Client: Which surface of the target does this minibinder cover?

Consultant: The target is lysozyme, and the binder lies across several of its helices and neighbouring loops, a surface that mixes hydrophobic patches, exposed backbone and charged side chains. All structures and binding effects here are predicted, not measured.

Client: The target sequence is: MKMSNEGKKVTKYFESLKLRAYPDPATGGKPWTIGYGHTGPDVYPGLAISQTRAEQLLDADLAKAEAEVNKYGHNLTQGQFDCLVDMVFNMGSGFIRPDNINGDFDDFVASGNKVEMRKRIPQFRMANGKVMKGLVRRRAANLALWDGKSGDEAIKLGVAAA

The starting binder, 94 residues long, is: LDYSRYYGLGNRYFRKVVKGVIEVLRSDPEIARRAVEAARTMPREEAAKVLKEIIEENEEKFRAAMDSYGLPPEYFPEDVINVIFFIVKEAEAQ

Here is the predicted structure of the unmutated complex.
Amino acid sequence: MKMSNEGKKVTKYFESLKLRAYPDPATGGKPWTIGYGHTGPDVYPGLAISQTRAEQLLDADLAKAEAEVNKYGHNLTQGQFDCLVDMVFNMGSGFIRPDNINGDFDDFVASGNKVEMRKRIPQFRMANGKVMKGLVRRRAANLALWDGKSGDEAIKLGVAAA
Amino acid sequence: LDYSRYYGLGNRYFRKVVKGVIEVLRSDPEIARRAVEAARTMPREEAAKVLKEIIEENEEKFRAAMDSYGLPPEYFPEDVINVIFFIVKEAEAQ
């Protein structure tokens, strides 16, 4: 499967767009970032891109997240797929991998237990042991996509959640 | 199990807030001095109130930094506060 345009609306909202490369403030330089959070050897000081190019880079970066969800996901609706792809893009694929070390979510992914998966999606809202309000919003938008809402409705519901 | 422990380190939102906060602290040594002193010397609840005041007094600078690192239009002082504590704890581990 591939992420729908409705799912991409959510990712674009939460990742925001920068058309000129900017440095890492911790180093004063590398890694340089552009577009919707794209980094790599193709990003250098003074680079500027069009919106069309930023979307091409996002599509290429999303393909990695799509591949992870396609590898471990079973019988997903489009909305469920879009939800998981945005979550993988946001926080990596560790939560869906069947690695035997981590909690129960990857077990529900492997067994296709959609009820338990849906229940747990809002719980992925912490960083460094603290609830982050920005993640509360994004998970609520992800859950709206899971339920088959449009990207615009998902953003509205996400913003209202915190 | 708390799923956030395993995924917070790779979280794009968290990293962007960290970048925005580092930008402010590096660009304004007085903000940095006050924030670090509060976070190191006060109980967390009391320090959070002081940090909230610092953020409110410097709202334009924090908003501009968050925008520069690709955060959505709204940011949360509470998330900034949590990140300041993270940065101070990381510095102490050095």

With that as the first reference, what does Asn11Phe + Glu74Tyr do in the binder's loops?

Consultant: The modelled interface deteriorates sharply. In the reference, binder Asn11 hydrogen-bonds to target Asn90 and rests against Leu135, while binder Glu74 forms a salt bridge with target Arg137. The variant cannot be placed reliably, so its contacts are unknown and neither substitution can be singled out.

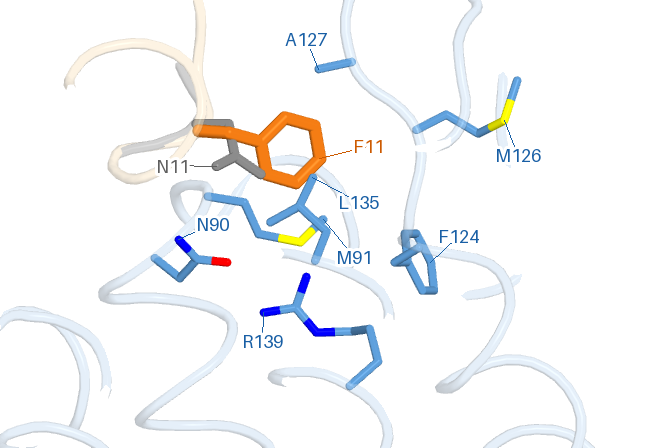
Asn11Phe near target Asn90, Met91 and Leu135, with the old side chain gray, the new one orange and target residues blue. The close-ups each come from a single predicted structure, whose polar contacts are dashed; the discussion ignores those that don't recur across predictions.

Client: What about Glu23Ser + Ser68Leu, in helices 2 and 4?

Consultant: The modelled interface improves, and this variant becomes the reference. Before and after, binder position 23 only grazes target Pro25, as position 68 does target Lys18 and Tyr22. Elsewhere, binder Glu74 gains packing against target Arg137, but the contacts do not show which substitution helps.

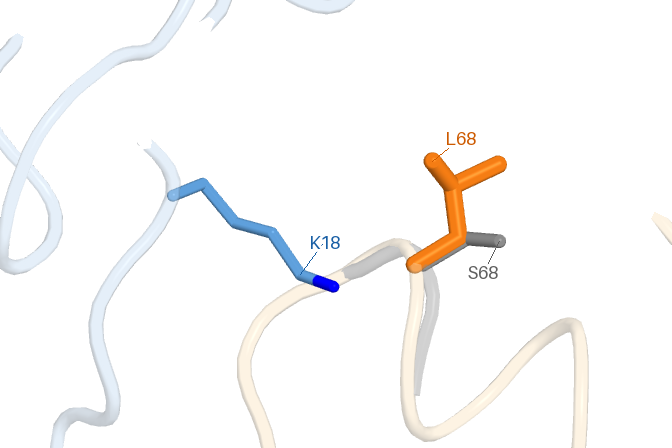
Ser68Leu beside target Lys18.

Client: How does Tyr69Val + Asn82Tyr fare, in helices 4 and 5?

Consultant: There is a large deterioration in the modelled interface. Binder Tyr69 lies against target Tyr22 and Pro25, whereas valine makes only a backbone hydrogen bond to Tyr22. Binder Tyr82 keeps asparagine's contact with target Lys130, adds Met132 and hydrogen-bonds to Asn128. Lost aromatic packing may outweigh those gains, though the two effects are not separated.

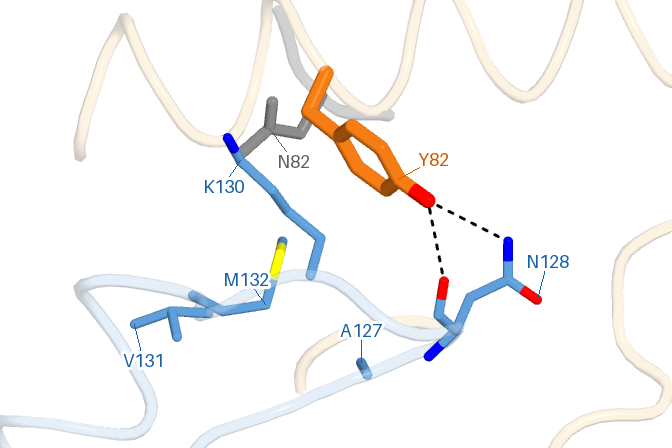
Asn82Tyr among target Asn128, Lys130 and Met132.

Client: And Asn11Tyr + Glu74Trp?

Consultant: The modelled interface deteriorates greatly. Binder Tyr11 meets target Met91 instead of Leu135, and its hydrogen bond to Asn90 now runs between backbones. Binder Trp74 keeps a hydrogen bond to target Tyr13 and spreads over Phe14, Gly134 and Arg137, but cannot form the salt bridge. Added bulk, lost charge or both could be responsible.

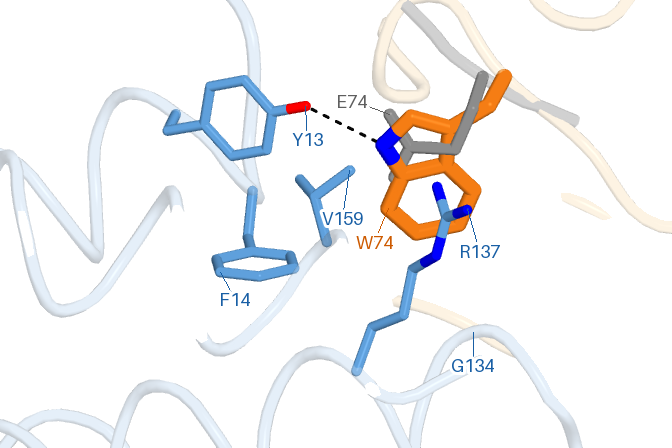
Glu74Trp with target Tyr13, Phe14, Gly134 and Arg137.

Client: What does Asn11Leu do alone?

Consultant: It makes the modelled interface deteriorate severely. Leucine touches target Met91, giving up the hydrogen bond to Asn90 and the contact with Leu135. Since leucine is only a little larger than asparagine, the site may be poorly suited to a branched hydrophobic group as well as to rings.

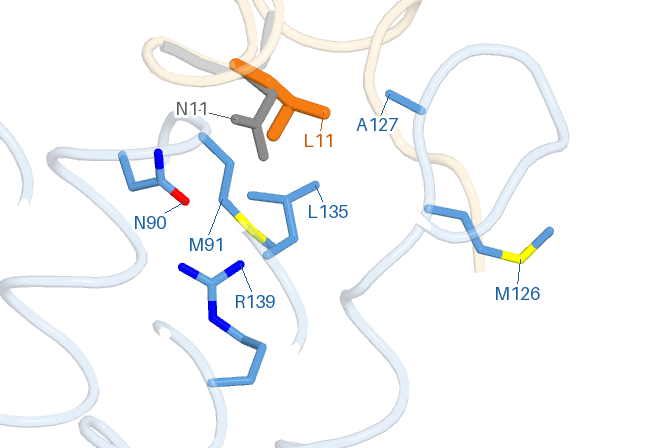
Asn11Leu near target Asn90, Met91 and Leu135.

Client: What happens with Arg12Tyr + Asp67Tyr, in helices 2 and 4?

Consultant: The modelled interface deteriorates steeply. Binder Tyr12 still sits against target Phe89 and Asn90, but lacks arginine's hydrogen bonds to the backbone of Gly37 and Phe89. Binder Tyr67 loses aspartate's salt bridge and backbone hydrogen bond with target Lys18. Binder Lys16 also loses its bond to the target's Glu15 backbone. Rings seem poor replacements for these charged groups, although their shares of the loss are unknown.

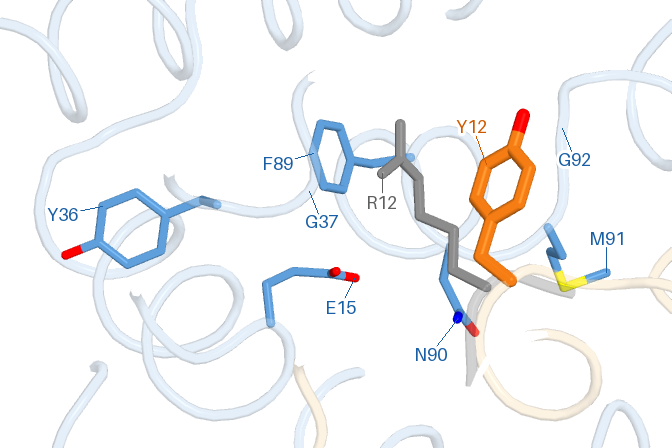
Arg12Tyr with target Glu15, Gly37, Phe89 and Asn90.

Client: How about Asn82Ser?

Consultant: The modelled interface deteriorates. Binder Asn82 leans on target Lys130, which the shorter serine hardly reaches, and binder Pro72 loses contact with target Phe14. Position 82 probably needs enough length to meet the surface.

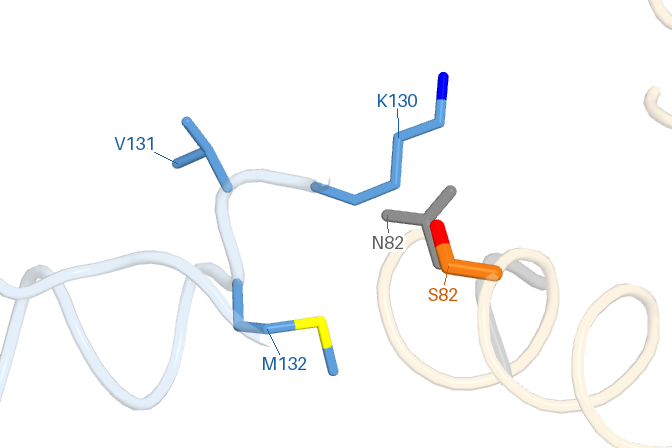
Asn82Ser beside target Lys130, Val131 and Met132.

Client: And Asp79Pro, in helix 5?

Consultant: Here the modelled interface deteriorates drastically. Binder Asp79 nestles against target Met132 and Lys133 and hydrogen-bonds to the backbone of Lys133 and Gly134. No dependable binding arrangement emerges for the variant. Proline's side chain cannot make those bonds and may also distort the helix.

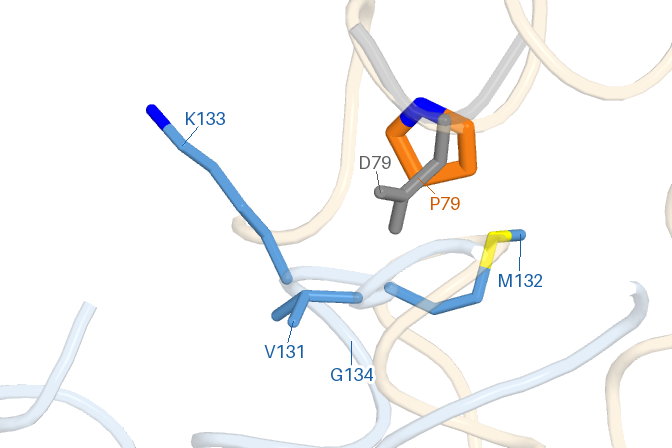
Asp79Pro, with the variant overlaid on the reference pose, near target Met132, Lys133 and Gly134.

Client: What comes of Asn11Tyr + Pro72Val, both in loops?

Consultant: A major deterioration of the modelled interface follows, leaving the binder's placement uncertain. In the reference, binder Pro72 fits against target Tyr13 and Phe14, and valine might loosen that loop. Tyrosine could also crowd the site beside target Asn90, so the proline's own importance remains open.

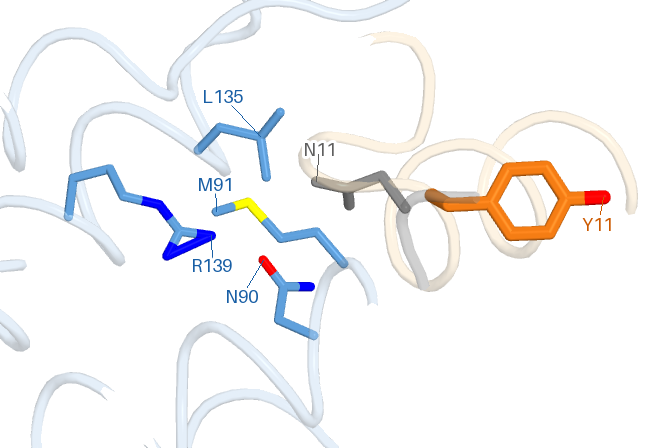
Asn11Tyr near target Asn90, Met91, Leu135 and Arg139.

Client: What about the loop substitution Phe76Gln?

Consultant: The modelled interface deteriorates sharply. Binder Phe76 covers target Lys133, Gly134 and Arg137. Glutamine drops Gly134 and gains a hydrogen bond to the target's Ala162 backbone. Meanwhile, binder Glu74 picks up target Val159 but loses its salt bridge to Arg137. A neutral amide apparently compensates for neither the ring nor that charge pair.

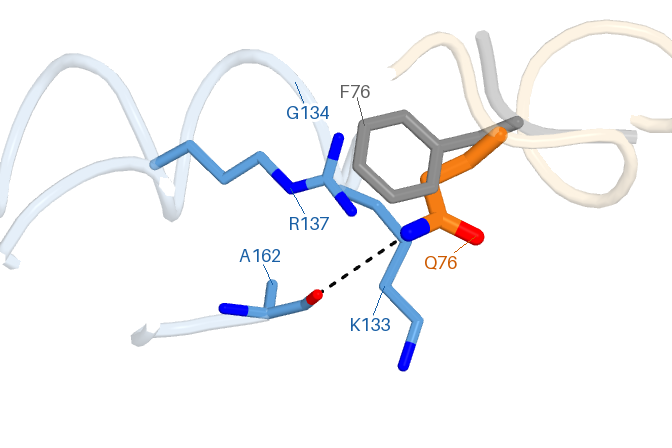
Phe76Gln with target Lys133, Gly134, Arg137 and Ala162.

Client: How does Tyr3Arg + Asn82Val compare?

Consultant: The modelled interface is essentially unchanged, so the reference stays. Neither residue at binder position 3, in helix 1, holds a consistent target contact. Binder Val82 retains target Lys130 and adds Met132, which suggests that a medium-sized side chain can serve there without being polar.

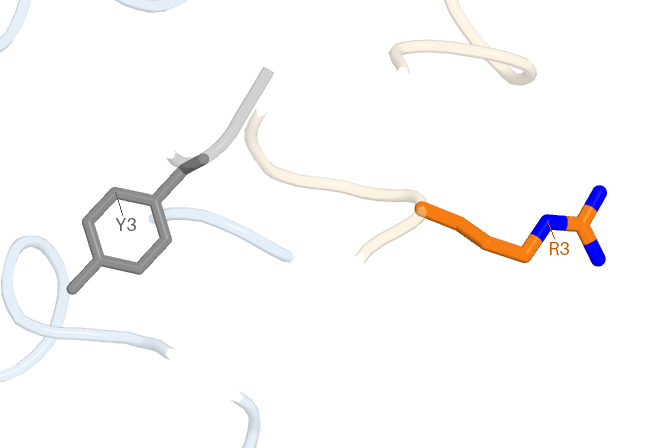
Tyr3Arg, with the reference binder overlaid on the new pose and no target residue near enough to draw.

Client: What does Glu74Gln do?

Consultant: With glutamine, the modelled interface deteriorates. Packing against target Arg137 survives, but the salt bridge becomes a hydrogen bond, and the bond to target Tyr13 disappears. The two side chains have nearly the same shape, so the carboxylate appears to matter.

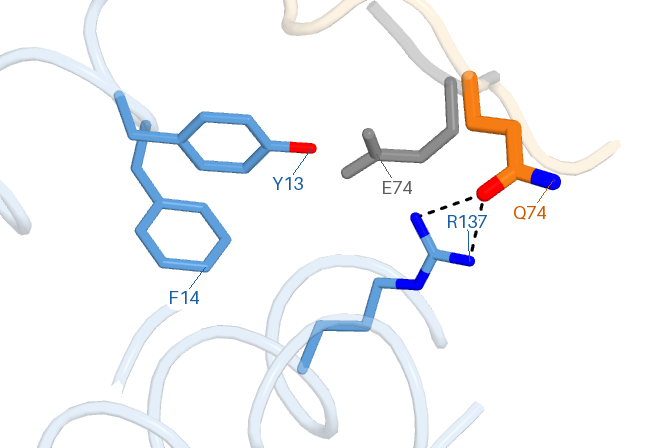
Glu74Gln beside target Tyr13, Phe14 and Arg137.

Client: And Phe76Asp?

Consultant: This improves the modelled interface and is carried forward as the reference. Binder Asp76 stays against target Lys133 and trades the ring's other packing for a salt bridge with Arg137. As with Gln76, binder Glu74 gains target Val159 and loses its own bridge. This time the charge pair is replaced, which plausibly explains the different outcomes.

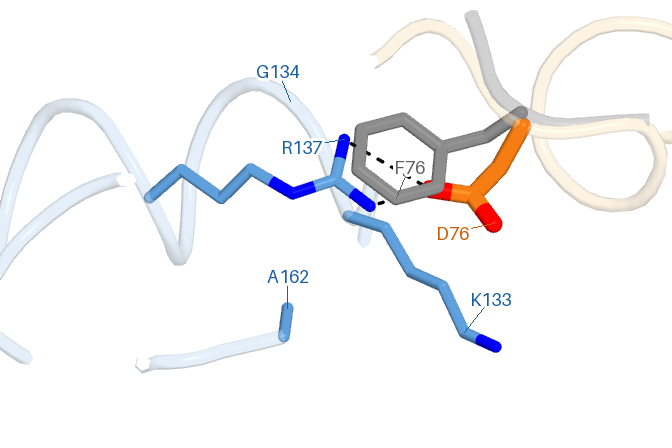
Phe76Asp with target Lys133, Gly134, Arg137 and Ala162.

Client: What is the effect of Glu74Asp?

Consultant: The modelled interface deteriorates greatly. Binder Asp74 preserves the contacts with target Tyr13 and Val159 and a backbone hydrogen bond to Arg137, losing only the packing against Arg137. Being one carbon shorter may matter, but so small a contact change hardly explains so large an effect.

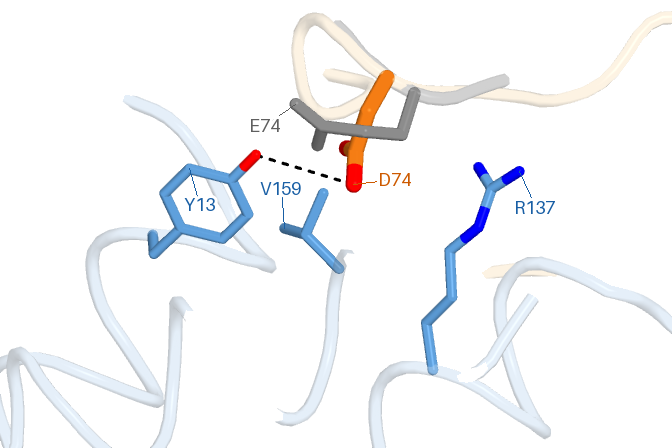
Glu74Asp among target Tyr13, Arg137 and Val159.

Client: How about Arg12Pro + Ser23Thr, both in helix 2?

Consultant: The modelled interface suffers a severe deterioration, and no trustworthy pose remains. Proline cannot reproduce binder Arg12's side-chain bonds to the backbone of target Gly37 and Phe89, whereas binder Ser23 only brushes target Pro25. That makes proline the likelier cause, though it is not isolated.

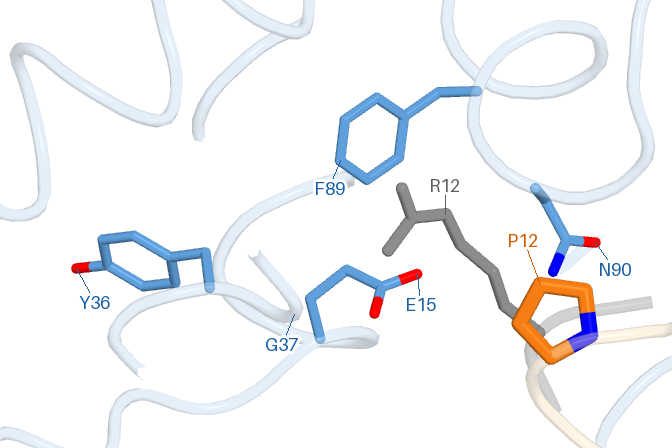
Arg12Pro with target Glu15, Gly37, Phe89 and Asn90.

Client: What about Arg5Glu + Asn11Ser, in helix 1 and the following loop?

Consultant: The modelled interface improves, making this the reference. Binder Arg5 has no stable contact, while Glu5 reaches target Ala127 and Asn128 and hydrogen-bonds to the Gly129 backbone. Binder Ser11 rests against target Asn90, without asparagine's hydrogen bond or Leu135 contact. Binder Ser4 and Tyr7 gain packing against target Phe124, and Ser4 bonds to the target's Gln123 backbone. Helix 1 seems to settle closer, through either substitution or both.

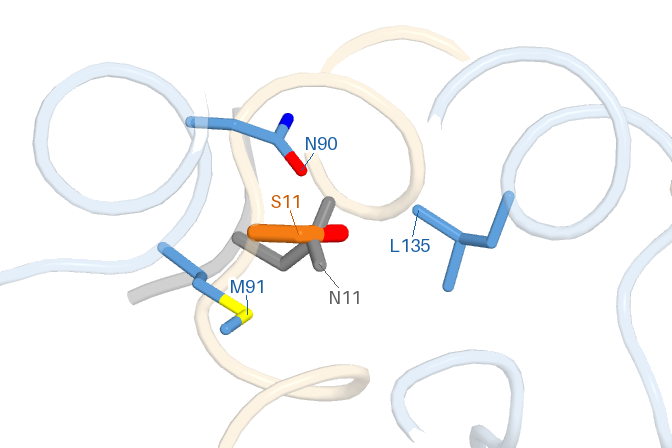
Asn11Ser near target Asn90, Met91 and Leu135.

Client: Which design ranks highest overall?

Consultant: The one carrying Arg5Glu + Asn11Ser + Glu23Ser + Ser68Leu + Phe76Asp. Its modelled interface is greatly improved over the start and is confidently predicted. Its sequence is: LDYSEYYGLGSRYFRKVVKGVISVLRSDPEIARRAVEAARTMPREEAAKVLKEIIEENEEKFRAAMDLYGLPPEYDPEDVINVIFFIVKEAEAQ

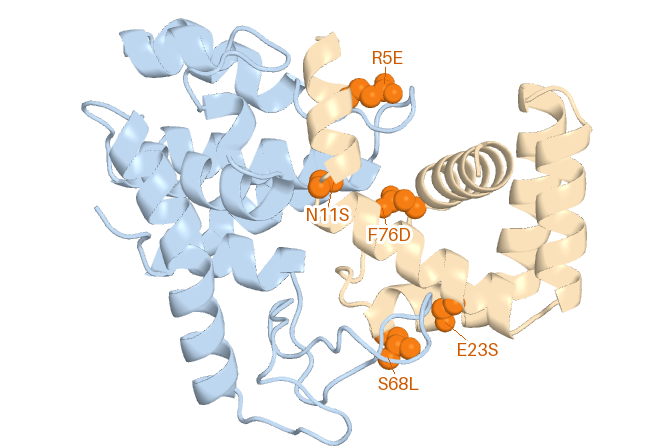
The final complex, with the target pale blue, the binder pale orange and side chains that differ from the start as orange spheres.

Client: So what does this target want from a binder?

Consultant: The predictions favor acidic side chains facing target Lys133 and Arg137. That means aspartate at binder position 76, Asp79 bonding to the neighbouring target backbone, and glutamate at 74, where both charge and length appear to count. They also favor keeping binder Arg12 against the backbone of target Gly37 and Phe89, Asp67 paired with target Lys18, and Tyr69 over target Tyr22 and Pro25, although that evidence comes from paired substitutions.

Binder position 11 does best with a small polar residue, and position 82 with a medium-sized one that reaches target Lys130. Binder Glu5 is favored together with Ser11, as is Ser23 with Leu68. The binder's Tyr7, Tyr13 and Phe14 supply aromatic packing in the model, but no variant tests them.

The predictions argue against leucine or rings at binder position 11, glutamine at 74 or 76, shortening 74 or 82, and proline at 79 and probably 12. Extra bulk deserves particular caution wherever it displaces a salt bridge or a hydrogen bond to the target's backbone.